Shaping a nanobody against a DinB family protein

An aspartate in a loop near the end of the chain lends its negative charge to this site on a gammaproteobacterial DinB family protein. Around it lie helices and a tail mixing polar and oily side chains.

Target sequence: MISQEYCQKLAVYHSLMNQQLYSACEKLSDNERKEDNKLFFKSIHGTLNHLLFGDIAWLSRFLQKENEIPDIGQELYSDYYDLWQARKEWDQKLLDWSATVEHEWLASDFTFTSKVDQSTRTRPAWLLVSHLFNHGTHHRGQLTTILSQYDIDYGVTDIPFLIVE

Starting nanobody sequence: QVQLQESGGGLVQPGGSLRLSCAASGLIDPFDIMSWYRQAPGKERELVATTYIVSPLTQYADSVKGRFTISRDNAKNTVSLQMNSLKPEDTAVYYCNLLKTSHRGPYEYWGQGTQVTVSS

Modelled complex:
């Protein structure tokens, strides 16, 4: 299982990578960000919205605010800078949460309701936190592929270079 | 090419304060990472503090948390280390480090170092 320290370091990594990608994607026009690049969520903008939705959904569940999760399938923000501002705010919420998460909670079972099919599932809490970070890395990888095709630098992605302690 | 120039080292009594500064010349990119390291006699170089240009986040070694503060002035391309409540164990050569990053890999730049001596 993962520790509180793991959650803290990966929340830092998550926040840094998100800011790197938004800074890199800013170099594209709004039309280029919204163009269908045949990604699972079609565009860069669609993928960025999905990444934010995923974090809102999981962190809201962890904070016992599941009723505040937005409806699935809705675009959260059509404006790139509104989306980026919301990304910063939610990354700060994740950092704050990671500073207080307890070992006993991570070791416990967590029950959640899927927004896709309304089923309930129970999984170890630490595994669901690991999924939040892994989901972020998965979709950021899709974005870095497109950025490379545009010959846009997005910085280093390796954890050991971003997290120095 | 980037060049790093440290200043502010010296001799100070236990409990005292010093402020180190590192001026960076050359092109600094938003993805670059700036850190302070130190090396005590007979010891390996160790991280002290890190700041990021793309984010206001900072990180500190456990041994200096609450006593040291890293800050940057982007207009002057400088990073500073405010060192308070200094202890003899803080005696070391302090180095400024710049990690220039690219998706093709990182490259490091080091300053020449500045001596900090904490002695009664």
């Amino acid at each position: 299982m993962i520790s509180q320290e793991y959650c803290q370091k990966l929340a830092v990594y998550h926040s840094l990578m998100n800011q790197q990608l938004y800074s890199a994607c800013e170099k594209l026009s709004d039309n280029e960000r919204k163009e269908d690049n045949k990604l699972f969520f079609k565009s860069i903008h669609g993928t960025l919205n999905h990444l934010l939705f995923g974090d809102i959904a999981w962190l809201s569940r962890f904070l016992q605010k599941e009723n505040e999760i937005p409806d699935i399938g809705q675009e959260l923000y059509s404006d790139y800078y509104d989306l980026w501002q919301a990304r910063k705010e939610w990354d700060q919420k994740l950092l704050d949460w990671s500073a207080t998460v307890e070992h006993e909670w991570l070791a416990s079972d967590f029950t959640f309701t899927s927004k896709v099919d309304q089923s309930t599932r129970t999984r170890p809490a630490w595994l669901l936190v690991s999924h939040l970070f892994n989901h972020g890395t998965h979709h950021r990888g899709q974005l870095t592929t497109i950025l490379s095709q545009y010959d846009i630098d997005y910085g280093v992605t390796d954890i050991p270079f971003l997290i120095v302690e | 090419q980037v060049q790093l120039q440290e200043s502010g080292g010296g001799l100070v009594q236990p409990g005292g304060s010093l402020r180190l500064s590192c001026a960076a010349s050359g092109l600094i990119d938003p993805f670059d990472i700036m850190s302070w390291y130190r090396q005590a006699p007979g010891k390996e170089r160790e991280l002290v503090a890190t700041t990021y240009i793309v984010s206001p986040l900072t990180q500190y070694a456990d041994s200096v948390k609450g006593r040291f503060t890293i800050s940057r002035d982007n207009a002057k391309n400088t990073v500073s280390l405010q060192m308070n409540s200094l202890k003899p164990e803080d005696t070391a050569v302090y180095y400024c480090n710049l990690l220039k990053t690219s998706h093709r890999g990182p490259y490091e730049y080091w300053g020449q170092g500045t001596q900090v001596t904490v002695s009664s």

Every structure here is predicted, and every verdict on binding is calculated from those structures, with nothing measured. Numbering is sequential along each chain, with no antibody scheme. All changes are in the binder, and each design is built on and compared with the best design so far.

What happens with leucine 57 to isoleucine and serine 102 to glycine? Leu57, in CDR2, rests on the target's Val12, Leu16 and Leu95, while Ser102, in CDR3, grazes its Asp153, Gly155 and Val156. Predicted binding is essentially unchanged, so the starting design stays. Ile57 covers the same oily patch. Gly102 makes no steady contact, and the binder's His103 loses its backbone hydrogen bond to Gly155 and its packing on Tyr154.

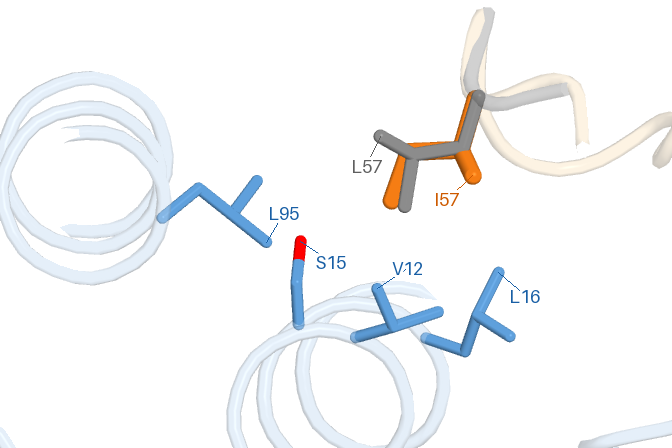
Leucine 57 to isoleucine, with the old side chain gray, the new one orange and the target's Val12, Ser15, Leu16 and Leu95 blue. Each close-up shows one of several predicted models, with close polar atoms joined by dashes; a bond that most other predictions lack is treated as absent in the text.

What about leucine 57 to isoleucine with proline 30 to lysine? Leu57 lies on that oily patch, and Pro30, in CDR1, has no steady partner. Predicted binding is improved, and both changes carry forward. Ile57 keeps the target's Val12 and Leu16. Lys30 packs against the target's Ser23 and hydrogen bonds to its backbone, which probably explains the gain despite the like charge of the target's Lys27 nearby.

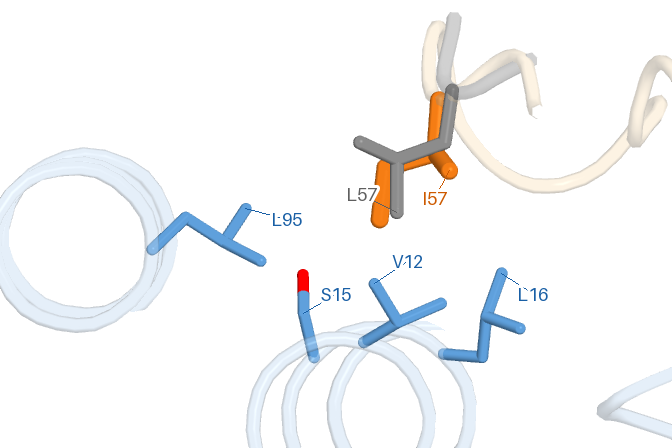
Leucine 57 to isoleucine beside the target's Val12, Ser15, Leu16 and Leu95.

How do tyrosine 52 to phenylalanine and isoleucine 57 to arginine fare? Tyr52, in CDR2, touches the target's Leu16 and hydrogen bonds to the backbone of Leu162, while Ile57 meets Val12 and Leu16. The predicted loss is large, and no reliable binding arrangement emerges. Placing a charge on an oily patch is a plausible cause.

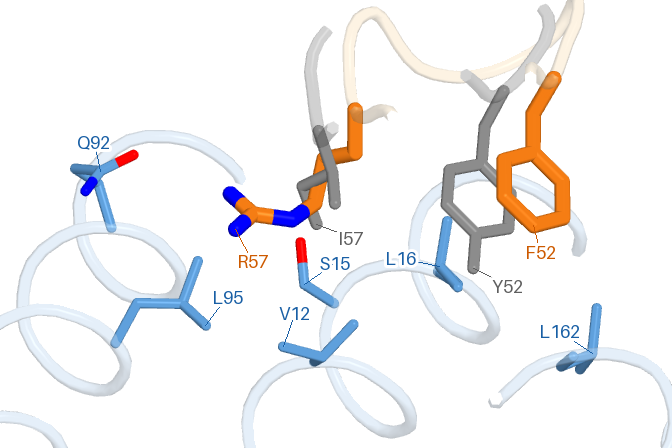
Isoleucine 57 to arginine and tyrosine 52 to phenylalanine near the target's Val12, Leu16, Leu95 and Leu162.

What follows from serine 55 to tyrosine and serine 102 to asparagine? Ser55, in CDR2, brushes the target's Leu16 and Gln19, and Ser102 brushes Asp153. The calculation strongly disfavors the pair and cannot place the binder with confidence. The larger side chains may crowd the interface, but there are no dependable contacts to show it.

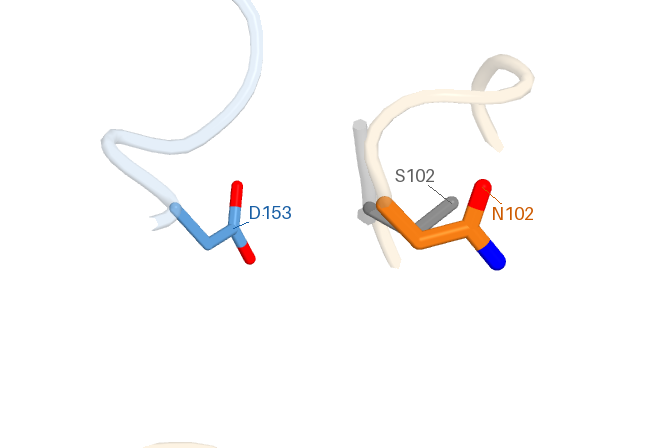
Serine 102 to asparagine by the target's Asp153, with the variant laid onto the earlier design's pose.

What do phenylalanine 31 to isoleucine and isoleucine 33 to valine do in CDR1? Phe31 spans the target's Gln20, Ser23, Asp153, Tyr154 and Gly155, and Ile33 touches Leu162. They are expected to hurt badly, leaving the binder's position uncertain. Both side chains shrink, and isoleucine probably cannot bridge helix and loop as a flat ring does.

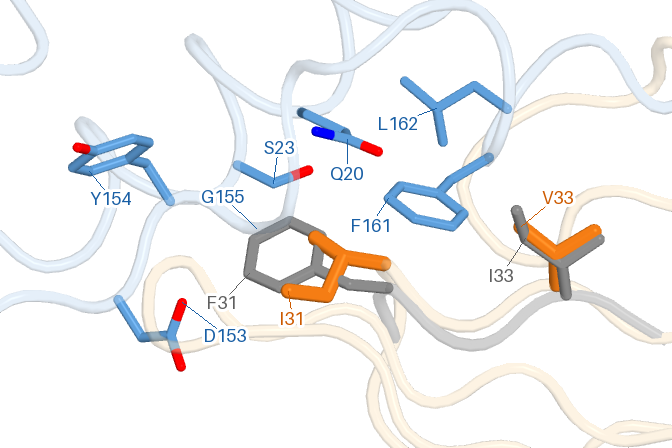
Phenylalanine 31 to isoleucine and isoleucine 33 to valine near the target's Gln20, Tyr154 and Leu162.

How does CDR3 respond to serine 102 to threonine and proline 106 to valine? Ser102 hardly reaches the target's Asp153, while Pro106 sits on Val156 and Phe161. The result is a predicted gain, and both changes are kept. Thr102 now packs on Asp153, and Val106 retains proline's partners. Threonine's extra methyl group may fill a small gap, although valine could contribute too.

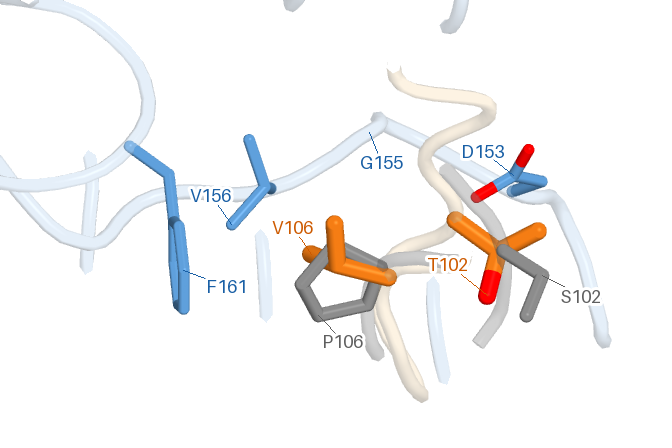
Proline 106 to valine and serine 102 to threonine beside the target's Asp153, Gly155, Val156 and Phe161.

What comes of phenylalanine 31 to leucine with threonine 102 to proline? Phe31 bridges the target's helix and loop, and Thr102 leans on Asp153. Predicted binding is sharply reduced. Leu31 holds only Gln20 and Gly155, and Pro102 merely skims the loop. The binder's His103 loses its backbone hydrogen bond to Gly155, while its Thr101 gains one to Val156. Thinner packing at both changed positions is the likely cost.

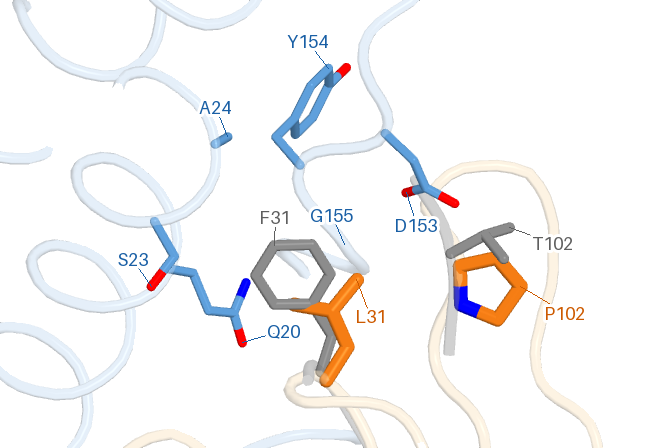
Phenylalanine 31 to leucine and threonine 102 to proline near the target's Gln20, Ser23, Asp153 and Tyr154.

What if serine 55 to threonine, isoleucine 57 to histidine, glutamine 59 to phenylalanine and valine 106 to methionine come together? Ser55 grazes the target's Leu16 and Gln19, Ile57 covers Val12, Leu16 and Leu95, Gln59 touches Val12, and Val106 meets Val156 and Phe161. The set is predicted to diminish binding. Thr55 packs on Leu16 and Gln19, and Phe59 shifts to Glu165, but His57 keeps only Val12 and Met106 only Phe161. The lost hydrophobic contact probably outweighs the additions.

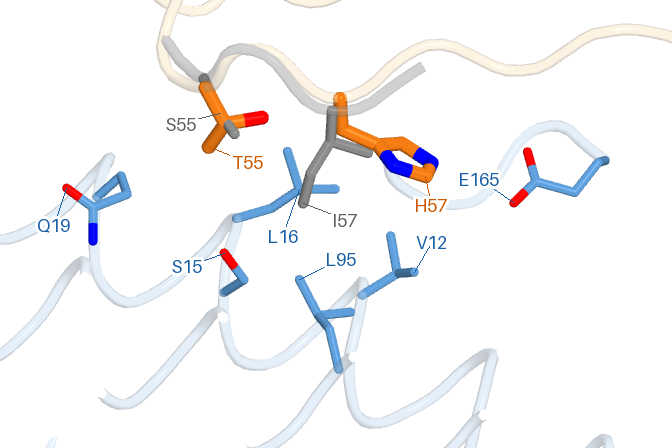
Isoleucine 57 to histidine and serine 55 to threonine near the target's Val12, Leu16, Gln19 and Leu95.

Where does phenylalanine 31 to isoleucine lead alongside serine 55 to glutamine? Phe31 reaches from the target's Gln20 to Gly155, and Ser55 lightly touches Leu16 and Gln19. A large predicted loss follows, with no trustworthy model of the complex. Ile31 has now fared poorly with different companions, pointing toward the missing ring.

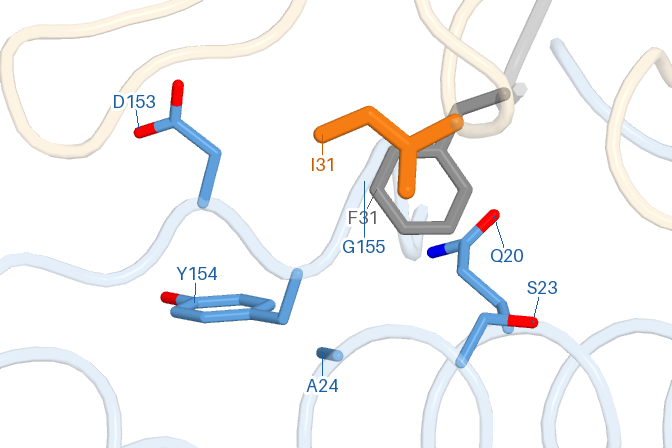
Phenylalanine 31 to isoleucine among the target's Gln20, Ser23, Asp153, Tyr154 and Gly155.

What is the effect of tyrosine 52 to phenylalanine with threonine 102 to alanine? Tyr52 contacts the target's Leu16 and the Leu162 backbone, and Thr102 packs on Asp153. Predicted binding is reduced. Phe52 trades the hydrogen bond for packing on Leu162, and the binder's Gln59 bonds to the backbone of Leu162 and Val164. Ala102 scarcely reaches Asp153, which may explain the decline, though the binder's Ile33 and Val54 also lose some contact.

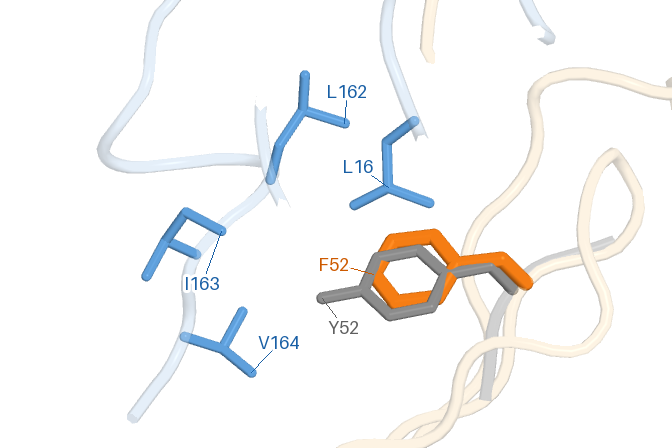
Tyrosine 52 to phenylalanine beside the target's Leu16, Leu162, Ile163 and Val164.

How about phenylalanine 31 to threonine, tyrosine 52 to phenylalanine, valine 54 to isoleucine and serine 55 to leucine? Phe31 joins the target's helix and loop, Tyr52 meets Leu16 and Leu162, Val54 lies on Gln19 and Gln20, and Ser55 grazes Leu16 and Gln19. This combination is heavily disfavored by the calculation. Phe52 and Ile54 keep the same neighbors, and Leu55 packs on Ser15, Leu16 and Gln19. Thr31, however, lets go of Ser23, Asp153 and Tyr154, again suggesting that the ring matters.

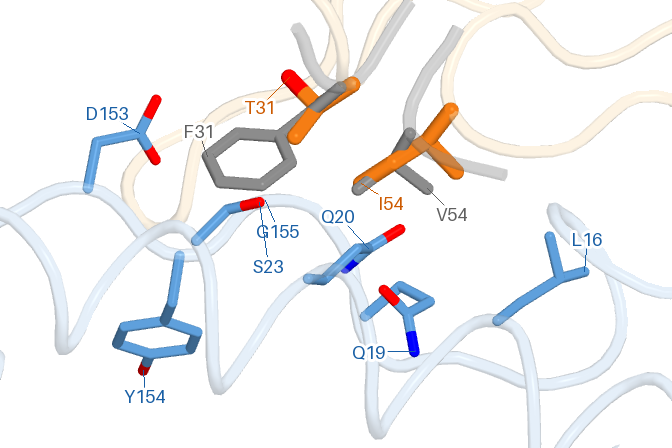
Phenylalanine 31 to threonine and valine 54 to isoleucine near the target's Gln19, Gln20, Ser23 and Tyr154.

What results from aspartate 29 to tyrosine, tyrosine 52 to phenylalanine, glycine 105 to serine and tyrosine 107 to glutamate? Only Tyr52 has steady partners, the target's Leu16 and Leu162. The set is predicted to boost binding, and all four changes carry forward. Phe52 packs on both leucines, and the binder's Gln59 again leaves Val12 to bond with the backbone of Leu162 and Val164. The other new residues, in CDR1 and CDR3, make no steady contact. Since the same rearrangement appeared in designs with predicted losses, contacts alone do not explain the gain.

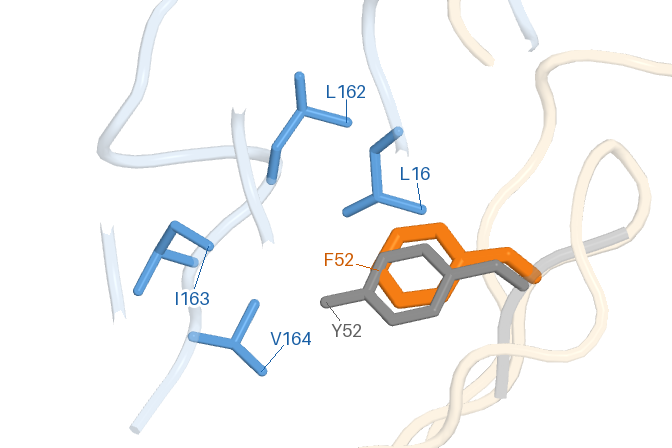
Tyrosine 52 to phenylalanine with the target's Leu16, Leu162, Ile163 and Val164.

How do isoleucine 33 to phenylalanine and threonine 101 to aspartate turn out? Ile33 now just brushes the target's Phe161 and Leu162, and Thr101, in CDR3, rests on Val156. Predicted binding falls steeply, with no convincing placement of the binder. The ring may be too bulky, or the new charge may suit oily Val156 and acidic Asp158 poorly.

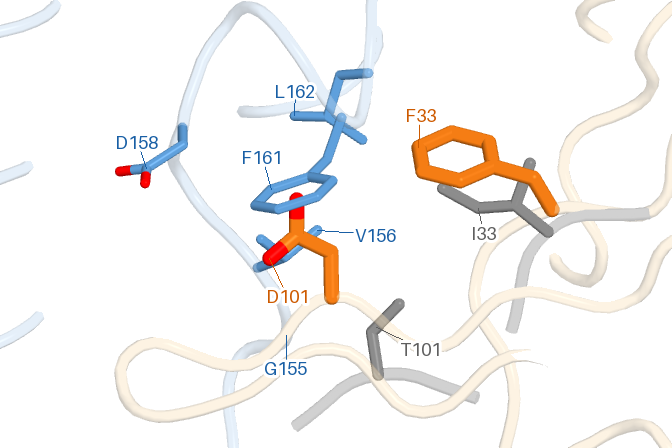
Threonine 101 to aspartate and isoleucine 33 to phenylalanine near the target's Val156, Asp158, Phe161 and Leu162, with the variant laid onto the earlier design's pose.

What do phenylalanine 52 to tryptophan and isoleucine 57 to proline bring? Phe52 touches the target's Leu16 and Leu162, and Ile57 touches Val12 and Leu16. They are expected to hurt considerably. Trp52 loses Leu162, while Pro57 keeps isoleucine's partners. The wider ring may fit badly, or proline may strain CDR2.

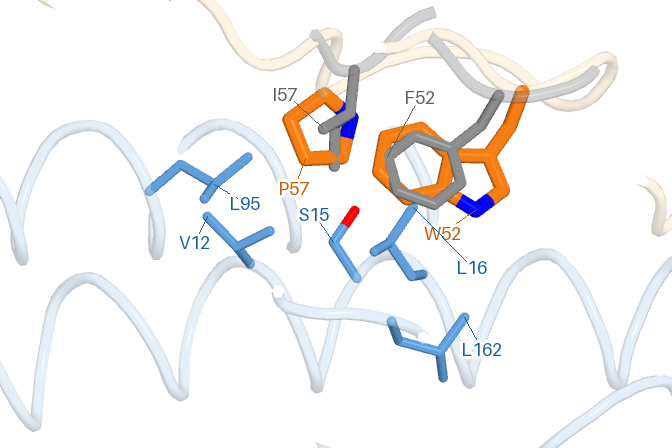
Isoleucine 57 to proline and phenylalanine 52 to tryptophan near the target's Val12, Leu16 and Leu162.

What happens in CDR3 with leucine 99 to valine and threonine 102 to tyrosine? Leu99 skims the target's Phe161, and Thr102 sits against Asp153. The predicted loss is severe, and the modelled complex is unreliable. Tyrosine may be too large here, although shortening Leu99 could also unsettle the loop.

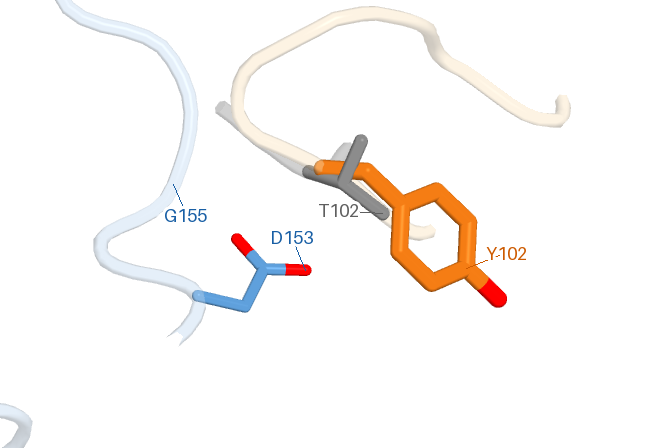
Threonine 102 to tyrosine beside the target's Asp153 and Gly155.

What about phenylalanine 31 to tyrosine with threonine 102 to alanine? Phe31 spans the target's Gln20, Ser23 and the Asp153 loop, where Thr102 also packs. The calculation disfavors the pair. Tyr31 loses Ser23 but adds hydrogen bonds to the backbone of Ala24 and Asp153. Ala102 only grazes the loop, and the binder's Val106 loses Val156. Both designs with Ala102 show a predicted loss, so tyrosine may not be responsible.

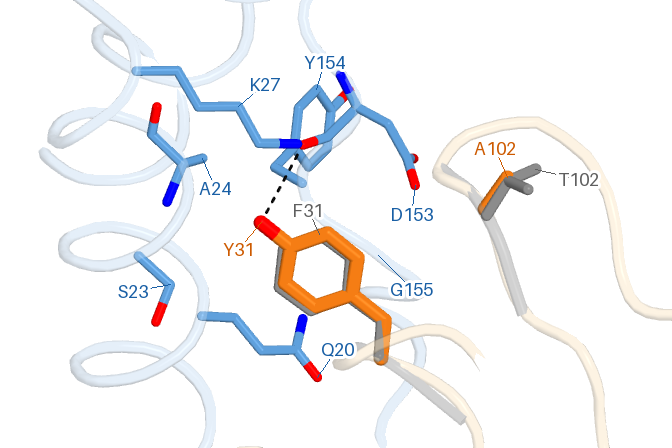
Phenylalanine 31 to tyrosine and threonine 102 to alanine near the target's Ser23, Ala24, Asp153 and Tyr154.

The best design overall carries Tyr29, Lys30, Phe52, Ile57, Thr102, Ser105, Val106 and Glu107. Its predicted binding is far better than that of the starting design, and its interface is modelled with confidence.

Final nanobody sequence: QVQLQESGGGLVQPGGSLRLSCAASGLIYKFDIMSWYRQAPGKERELVATTFIVSPITQYADSVKGRFTISRDNAKNTVSLQMNSLKPEDTAVYYCNLLKTTHRSVEEYWGQGTQVTVSS

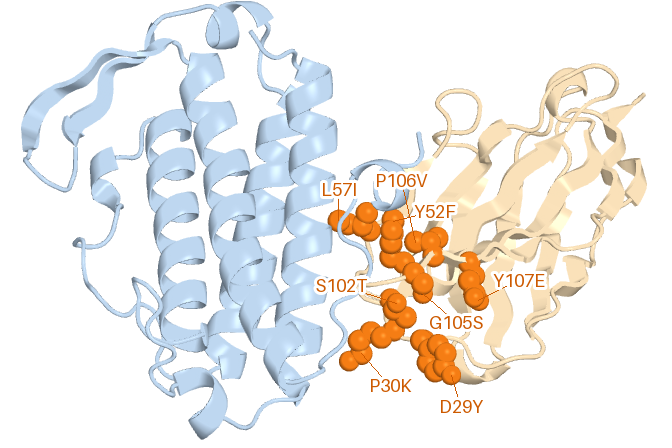
The whole final complex, with the target pale blue, the binder pale orange and side chains that differ from the start as orange spheres.

For this target, the predictions favor phenylalanine at binder position 31, bridging the target's Gln20 and Ser23 to its Asp153 loop, with Lys30 alongside. They favor a single aromatic ring at 52 and a branched hydrophobic side chain at 57, covering the target's Leu162, Leu16 and Val12. In CDR3, the preferred arrangement sets Thr102 and the hydrogen-bonding His103 against the target's Asp153, and Thr101 and Val106 on the patch formed by Val156 and Phe161. The binder's Gln59 bonds to the backbone of the target's tail, while its Leu47 and Thr50 pack on Val164.

The predictions argue against nonaromatic residues at binder position 31, tryptophan at 52, arginine, histidine or proline at 57, aspartate at 101, and alanine, proline or larger side chains at 102. Enlarging Ser55 or replacing Ile33 also appears only in disfavored designs. Because every design combines changes, these preferences remain inferences, best supported where the same pattern recurs with different companions.